Q: The target is DnaJ homolog subfamily B member 9: MGKDYYKILGIPSGANEDEIKKAYRKMALKYHPDKNKEPNAEEKFKEIAEAYDVLSDPKKRGLYDQYGEEGLKSGGGSSGGSSGSFHYTFHGDPHATFAGLG

The starting minibinder is: SPRRRRTLKFLLMLAKMIEEDVKGFPEELKAIRMLIRILRLGINGEASAEELLRMLKENKKRFKKLKKTSEMKDEVQFAISIIEIFQIVLRQ

A model of the two together, with the target as the first chain:
């Protein structure tokens, strides 16, 4: 029922924040298009960035864990207008700097 | 180039993740902080590609030596991988 972000990063669903971060940096470099010339490397690099964008944010991760990707992205679970709900949209730029890293 | 600068900013983000992880390890911290400095020089256009490549060669040699003895082997290897992508980008 949609993407398995934990599987994309190669970690269990119970992974802590440090494990998610370490998996992300390993996978992001493994599939970076300047180093990895496999035909699917760019697609994997984008999927890896999307997985981290969701899993590194406690709010997005909580919604993803409860409702899956479809619920998070389409607003099918708890999403709505501006009254305290949110919709997740990944911008598709895997090189984008994530807030709060550091 | 805009594409080069974007990639270097991405590599800087990754290097900062390593810096945080190695704060308790002085030699690894010194090496990653040098890499961060080299990345910032490249992002800001403050050094030529030739100068950056020379600095990266020395920094990579330092990480390879550290890999032999470090308790932070995965982080050291990750830093080496960052340097390798940086070198590729500079040679394009």
């Amino acid at each position: 029922m949609g993407k398995d972000y934990y599987k994309i990063l190669g970690i269990p669903s119970g992974a802590n924040e440090d494990e998610i971060k370490k998996a992300y940096r390993k996978m992001a470099l493994k599939y970076h298009p300047d180093k990895n010339k496999e035909p699917n490397a760019e697609e994997k690099f984008k999927e890896i960035a999307e997985a981290y964008d969701v899993l590194s944010d406690p709010k997005k991760r909580g919604l993803y864990d409860q409702y899956g990707e479809e619920g998070l992205k389409s607003g099918g679970g708890s999403s709505g207008g501006s009254s305290g709900s949110f919709h997740y949209t990944f911008h598709g730029d895997p090189h984008a700097t994530f807030a709060g890293l550091g | 180039s805009p594409r080069r600068r974007r990639t270097l900013k991405f590599l800087l983000m990754l290097a900062k993740m390593i810096e945080e992880d190695v704060k308790g390890f002085p030699e690894e911290l010194k090496a990653i902080r040098m890499l961060i400095r080299i990345l910032r020089l490249g992002i800001n256009g403050e050094a030529s590609a030739e100068e950056l490549l020379r600095m990266l060669k020395e920094n990579k040699k330092r990480f390879k030596k550290l890999k032999k003895t470090s308790e932070m082997k995965d982080e050291v290897q990750f830093a080496i991988s960052i340097i390798e992508i940086f070198q590729i980008v500079l040679r394009q």

A: All structures and binding effects here are computed predictions, not experimental measurements.

Q: Is binding impaired by changing binder Leu11 to Phe and Glu75 to Lys? Leu11 has no steady contact; Glu75 forms salt bridges with target Lys22 and Arg25.

A: Yes, predicted binding is severely impaired, and no reliable complex emerges. Lysine probably repels those positive residues, though Phe11 may contribute. The starting design remains the current lead.

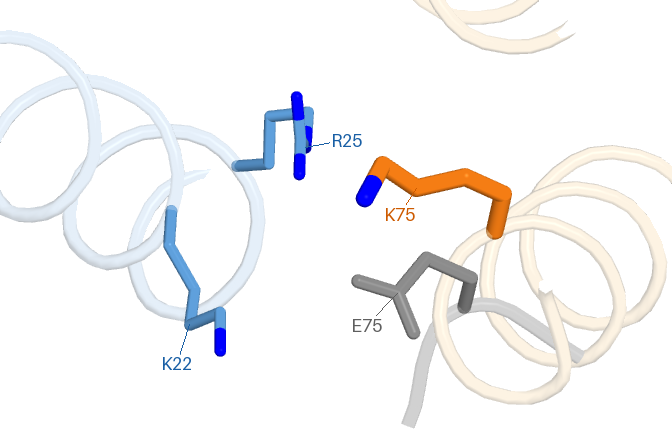
Binder Glu75 to Lys beside target Lys22 and Arg25, with the old side chain gray, the new orange and target residues blue. These views use one predicted model apiece and draw its polar contacts as dashes; the description keeps to bonds found in a majority of the models.

Q: Do Glu20 to Gln and Asp21 to Glu weaken or strengthen binding? Glu20 lacks a steady partner; Asp21 pairs with target Arg25, near the target's like-charged Asp18.

A: Neither; predicted binding is about steady. Gln20 stays unengaged, and Glu21 loses the salt bridge while remaining near Asp18, suggesting that bridge is dispensable. Neither change is kept.

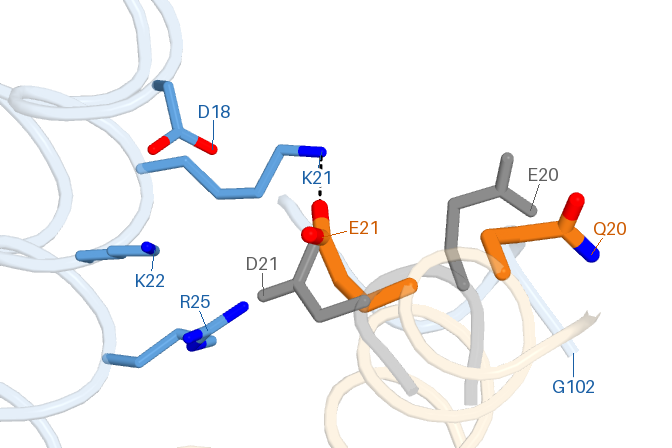
Asp21 to Glu and Glu20 to Gln, with target Asp18 and Arg25.

Q: How does the variant with Arg3 to His and Leu14 to Tyr compare? Arg3 has no stable contact; Leu14 rests against target Arg25 and Leu29.

A: It is predicted to bind far more weakly than the current lead, with no convincing placement. Tyrosine may be too bulky for leucine's space.

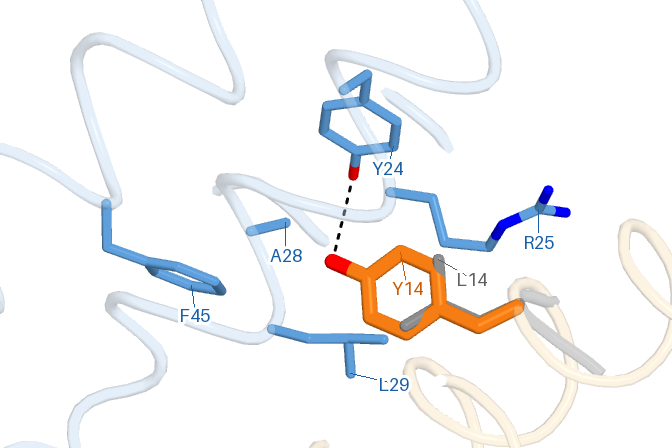
Leu14 to Tyr, with target Arg25, Ala28 and Leu29.

Q: Are Arg6 to Ala and Met17 to Trp favourable or unfavourable? Arg6 pairs with target Asp93 and touches His95; Met17 lies against target Lys21 and Arg25.

A: Neither; the pair looks neutral in the predictions and is dropped. Ala6 only grazes His95, while Trp17 meets target Lys21, Tyr24 and Tyr52. Aromatic packing may offset the lost salt bridge.

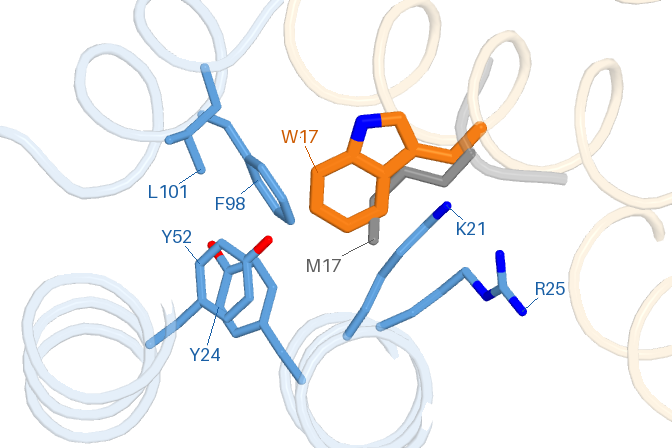
Met17 to Trp, with target Lys21, Tyr24, Arg25 and Tyr52.

Q: Do Glu20 to Met and Glu75 to Leu enhance binding? Only Glu75 has steady partners, target Lys22 and Arg25.

A: No, they reduce predicted binding. Met20 stays unengaged, Leu75 merely brushes Arg25, and binder Glu84 loses its bridge to target Lys35. The missing charge pairs probably outweigh contacts gained elsewhere.

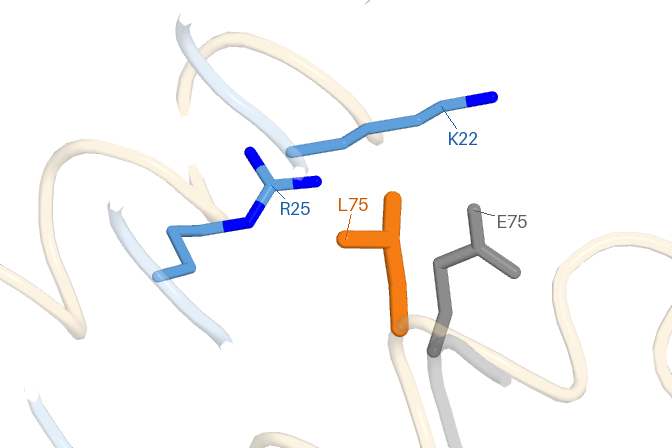
Glu75 to Leu, with target Lys22 and Arg25.

Q: Is binding impaired by Arg3 to Leu and Thr7 to Gln? Arg3 is unengaged; Thr7 grazes target His32, Asp34 and His95.

A: Yes, modelled binding is greatly impaired. No dependable arrangement emerges, so contacts cannot explain why.

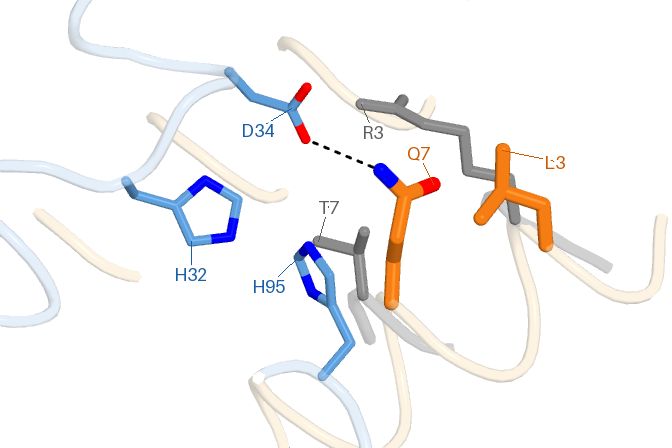
Thr7 to Gln and Arg3 to Leu, with target His32, Asp34 and His95.

Q: Do Phe10 to Leu and Ile18 to Leu weaken or strengthen binding? Phe10 nestles among target His32, Phe45 and His95; Ile18 skims target Arg25.

A: They sharply weaken predicted binding, leaving the binder's placement uncertain. Leucine probably cannot replace the ring's broad packing, although that change is not isolated.

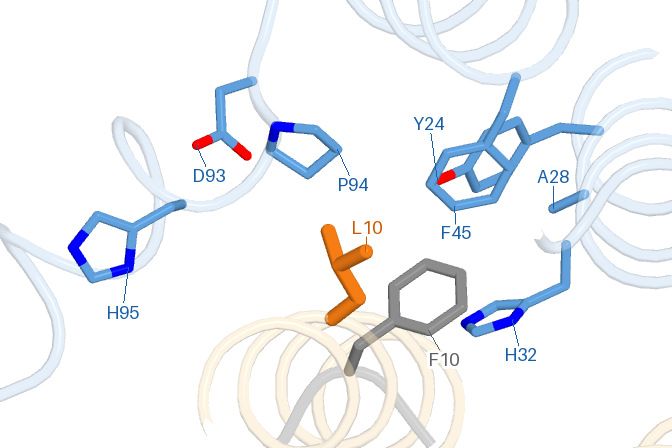
Phe10 to Leu, with target His32, Phe45 and His95.

Q: How does the variant with Phe10 to Val and Phe78 to Trp compare? Phe10 occupies that same aromatic pocket; Phe78 covers target Arg25 and Leu29.

A: It is expected to bind much more weakly than the current lead, and yields no credible complex. Shrinking Phe10 is again a likely cause.

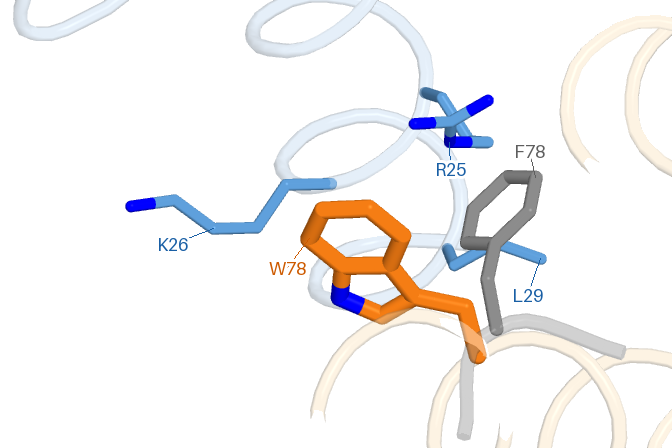
Phe78 to Trp, with target Arg25, Lys26 and Leu29.

Q: Are Ile18 to Tyr and Ile88 to Arg favourable or unfavourable? Ile18 brushes target Arg25; Ile88 rests on target Asp34.

A: Unfavourable, by prediction. Tyr18 remains marginal, Arg88 only grazes target Asp34 and Lys35, and binder Glu84 loses its salt bridge. Arginine seems to sacrifice packing without gaining a charge pair.

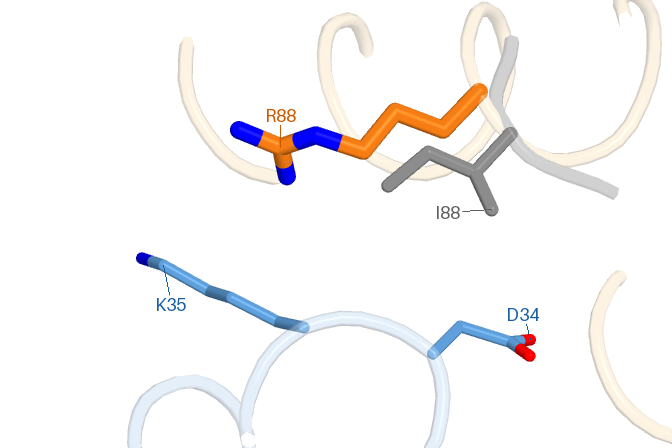
Ile88 to Arg, with target Asp34 and Lys35.

Q: Do Arg3 to Tyr and Ile18 to Met enhance binding? Arg3 lacks a steady partner; Ile18 just reaches target Arg25.

A: No, computed binding is essentially unaltered, and neither is kept. Their contacts stay as sparse as before, suggesting both positions are peripheral.

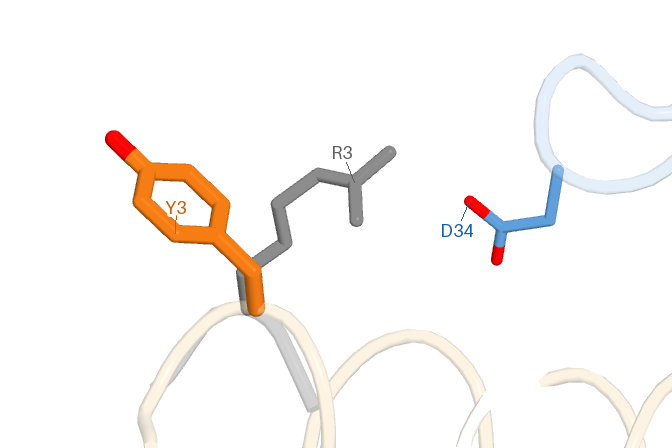
Arg3 to Tyr, with target Asp34.

Q: Is binding impaired by Thr7 to Phe and Glu20 to Asp? Thr7 skims target His32, Asp34 and His95; Glu20 is unengaged.

A: No, predicted binding is roughly preserved, and the current lead stands. Phe7 settles against His32 and Asp34, while Asp20 stays free. Gains may be cancelled as binder Glu84 and Ile85 lose contacts with target Lys35 and His32, respectively.

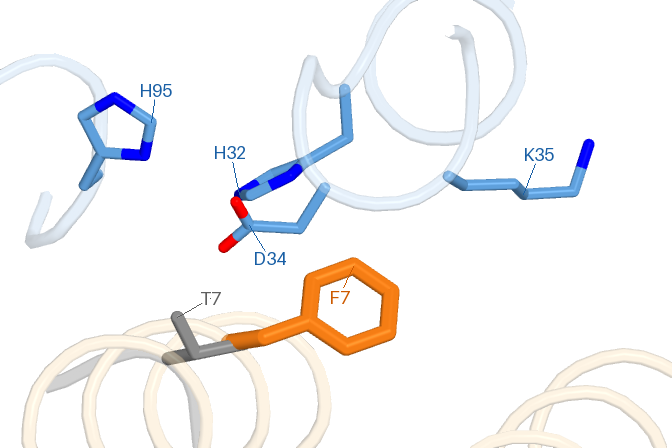
Thr7 to Phe, with target His32, Asp34 and His95.

Q: Do Glu75 to Gln and Phe78 to Trp weaken or strengthen binding? Glu75 bridges to target Lys22 and Arg25; Phe78 contacts target Arg25 and Leu29.

A: Neither; modelled binding holds about steady, and both are set aside. Gln75 hardly reaches Lys22, but Trp78 spreads across target Lys22, Arg25, Lys26 and Leu29, perhaps compensating. Tolerance of Trp78 here points to Val10 as the earlier problem.

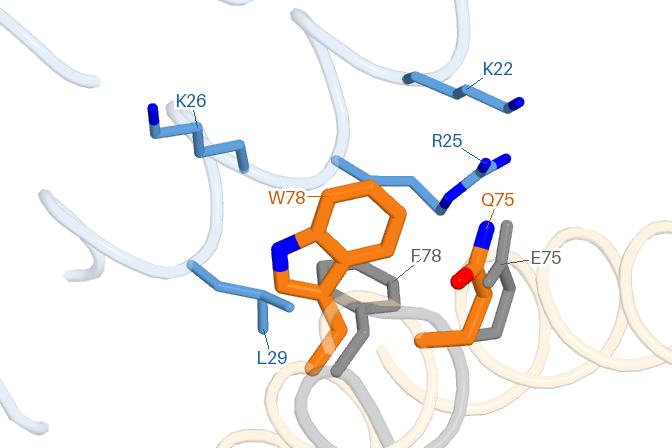
Phe78 to Trp and Glu75 to Gln, with target Lys22, Arg25, Lys26 and Leu29.

Q: How does the variant with Leu11 to Glu and Met17 to Ala compare? Leu11 has no lasting contact; Met17 leans on target Lys21 and Arg25.

A: Its predicted binding is far weaker than the current lead's, without a trustworthy complex. Alanine may leave a gap, or Glu11 may disturb the binder's fold.

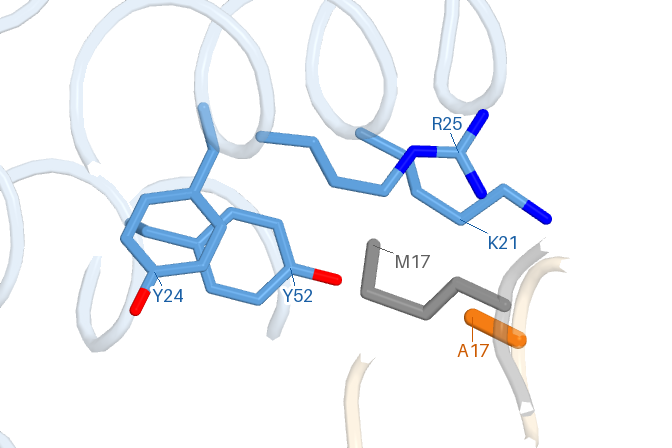
Met17 to Ala, with target Lys21, Tyr24 and Arg25.

Q: Are Phe10 to Tyr and Ile88 to Tyr favourable or unfavourable? Phe10 contacts target His32, Phe45 and His95; Ile88 contacts target Asp34.

A: Unfavourable, as modelled. Both retain their partners, with Tyr10 adding a hydrogen bond to target Tyr24 and Tyr88 reaching target Lys35. However, binder Ile85 loses target His32. Accommodating a hydroxyl in the pocket may cost more than its bond returns.

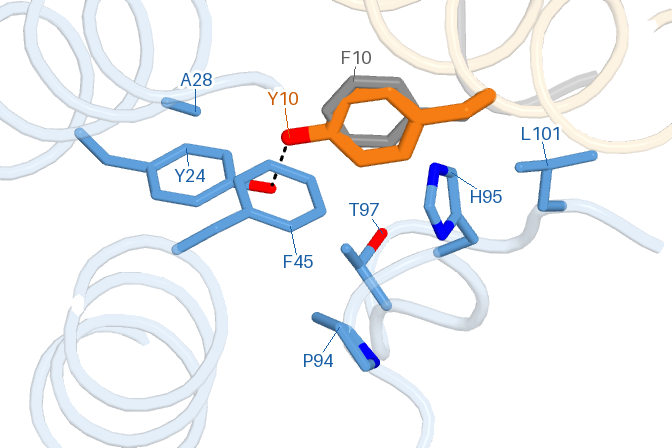
Phe10 to Tyr, with target Tyr24, Phe45 and His95.

Q: Do Met17 to Gln and Ile85 to Tyr enhance binding? Met17 touches target Lys21 and Arg25; Ile85 touches target His32 and Lys35.

A: No, they reduce computed binding. Gln17 hydrogen-bonds to Arg25, and Tyr85 packs more widely and hydrogen-bonds to His32. Losing methionine's packing and the binder's Glu84 salt bridge may outweigh those gains.

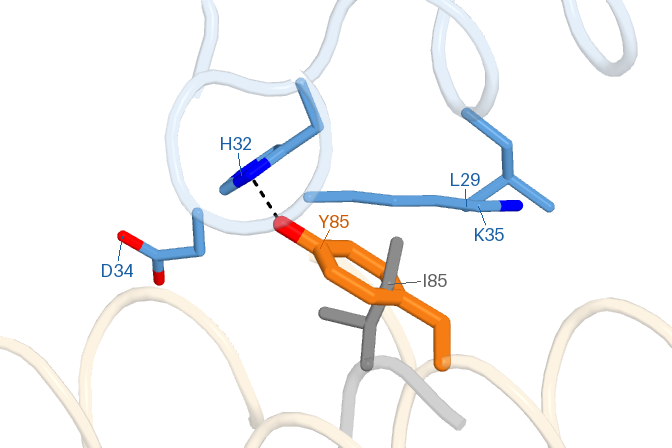
Ile85 to Tyr, with target Leu29, His32, Asp34 and Lys35.

Q: Is binding impaired by Thr7 to Val and Ser81 to Ala? Thr7 lightly touches target His32, Asp34 and His95; Ser81 grazes target Leu29 and Lys35.

A: Not at all; predicted binding is enhanced, and this variant becomes the current lead. Val7 sits against His95, binder Ala81 and Ile82 meet Leu29, and binder Ile88 reaches Lys35. Removing hydroxyls while staying small probably allows closer nonpolar packing, though neither change can be credited alone.

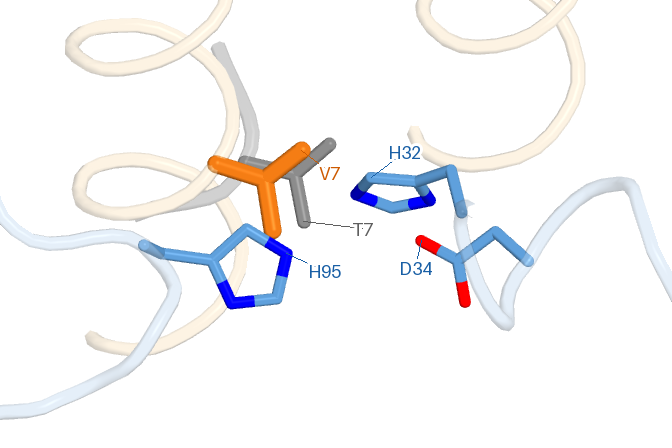
Thr7 to Val, with target His32, Asp34 and His95.

Q: With Val7 and Ala81 retained, do Glu27 to Ala and Phe78 to Asp weaken or strengthen binding? Glu27, on the binder's second helix, is unengaged; Phe78 now covers target Arg25, Lys26 and Leu29.

A: They strengthen predicted binding, and both are kept. Ala27 makes no steady contact, while Asp78 still touches Arg25 and Leu29 and adds a salt bridge to Arg25. An acid plausibly suits this positive patch, though Ala27 could help indirectly.

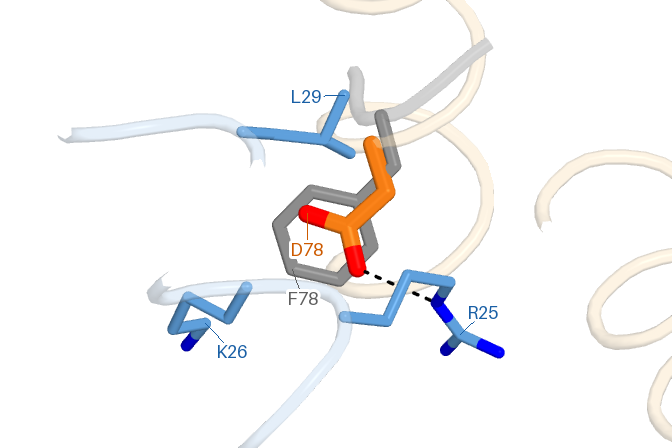
Phe78 to Asp, with target Arg25, Lys26 and Leu29.

Q: Which design is best overall?

A: The one combining Thr7 to Val, Glu27 to Ala, Phe78 to Asp and Ser81 to Ala. It is predicted to bind far better than the start, with a confidently modelled interface.

Its sequence is: SPRRRRVLKFLLMLAKMIEEDVKGFPAELKAIRMLIRILRLGINGEASAEELLRMLKENKKRFKKLKKTSEMKDEVQDAIAIIEIFQIVLRQ

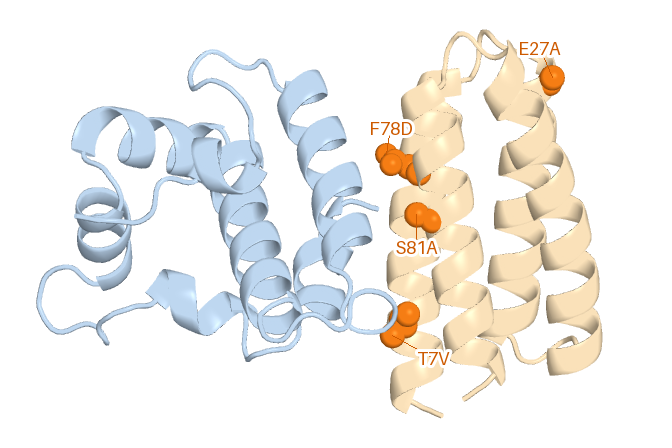
The whole final complex, target pale blue and binder pale orange, with side chains that differ from the start as orange spheres.

Q: What does this target want from a binder?

A: The predictions favour a nonpolar face built from the binder's first and fourth helices. On the first, Phe10 fits among target His32, Phe45 and His95, while Met13, Leu14 and a large hydrophobic residue at 17 cover the target helix around Tyr24, Arg25 and Leu29. On the fourth, Ile85 and Ile88 meet the target loop bearing His32, Asp34 and Lys35. Small nonpolar side chains at binder positions 7 and 81 appear to tighten the fit.

They also favour complementary charges around that face: binder Glu75 and Asp78 toward target Arg25, and binder Glu84 toward target Lys35. Binder Arg3 and Arg6 end up paired with target Asp34 and Asp93, although both look replaceable in the starting design.

Because changes come in pairs, individual preferences remain inferences. The predictions argue against shrinking binder positions 10 or 17, putting tyrosine at 14 or positive charge at 75 or 88, and trading snug nonpolar packing for extra hydrogen bonds.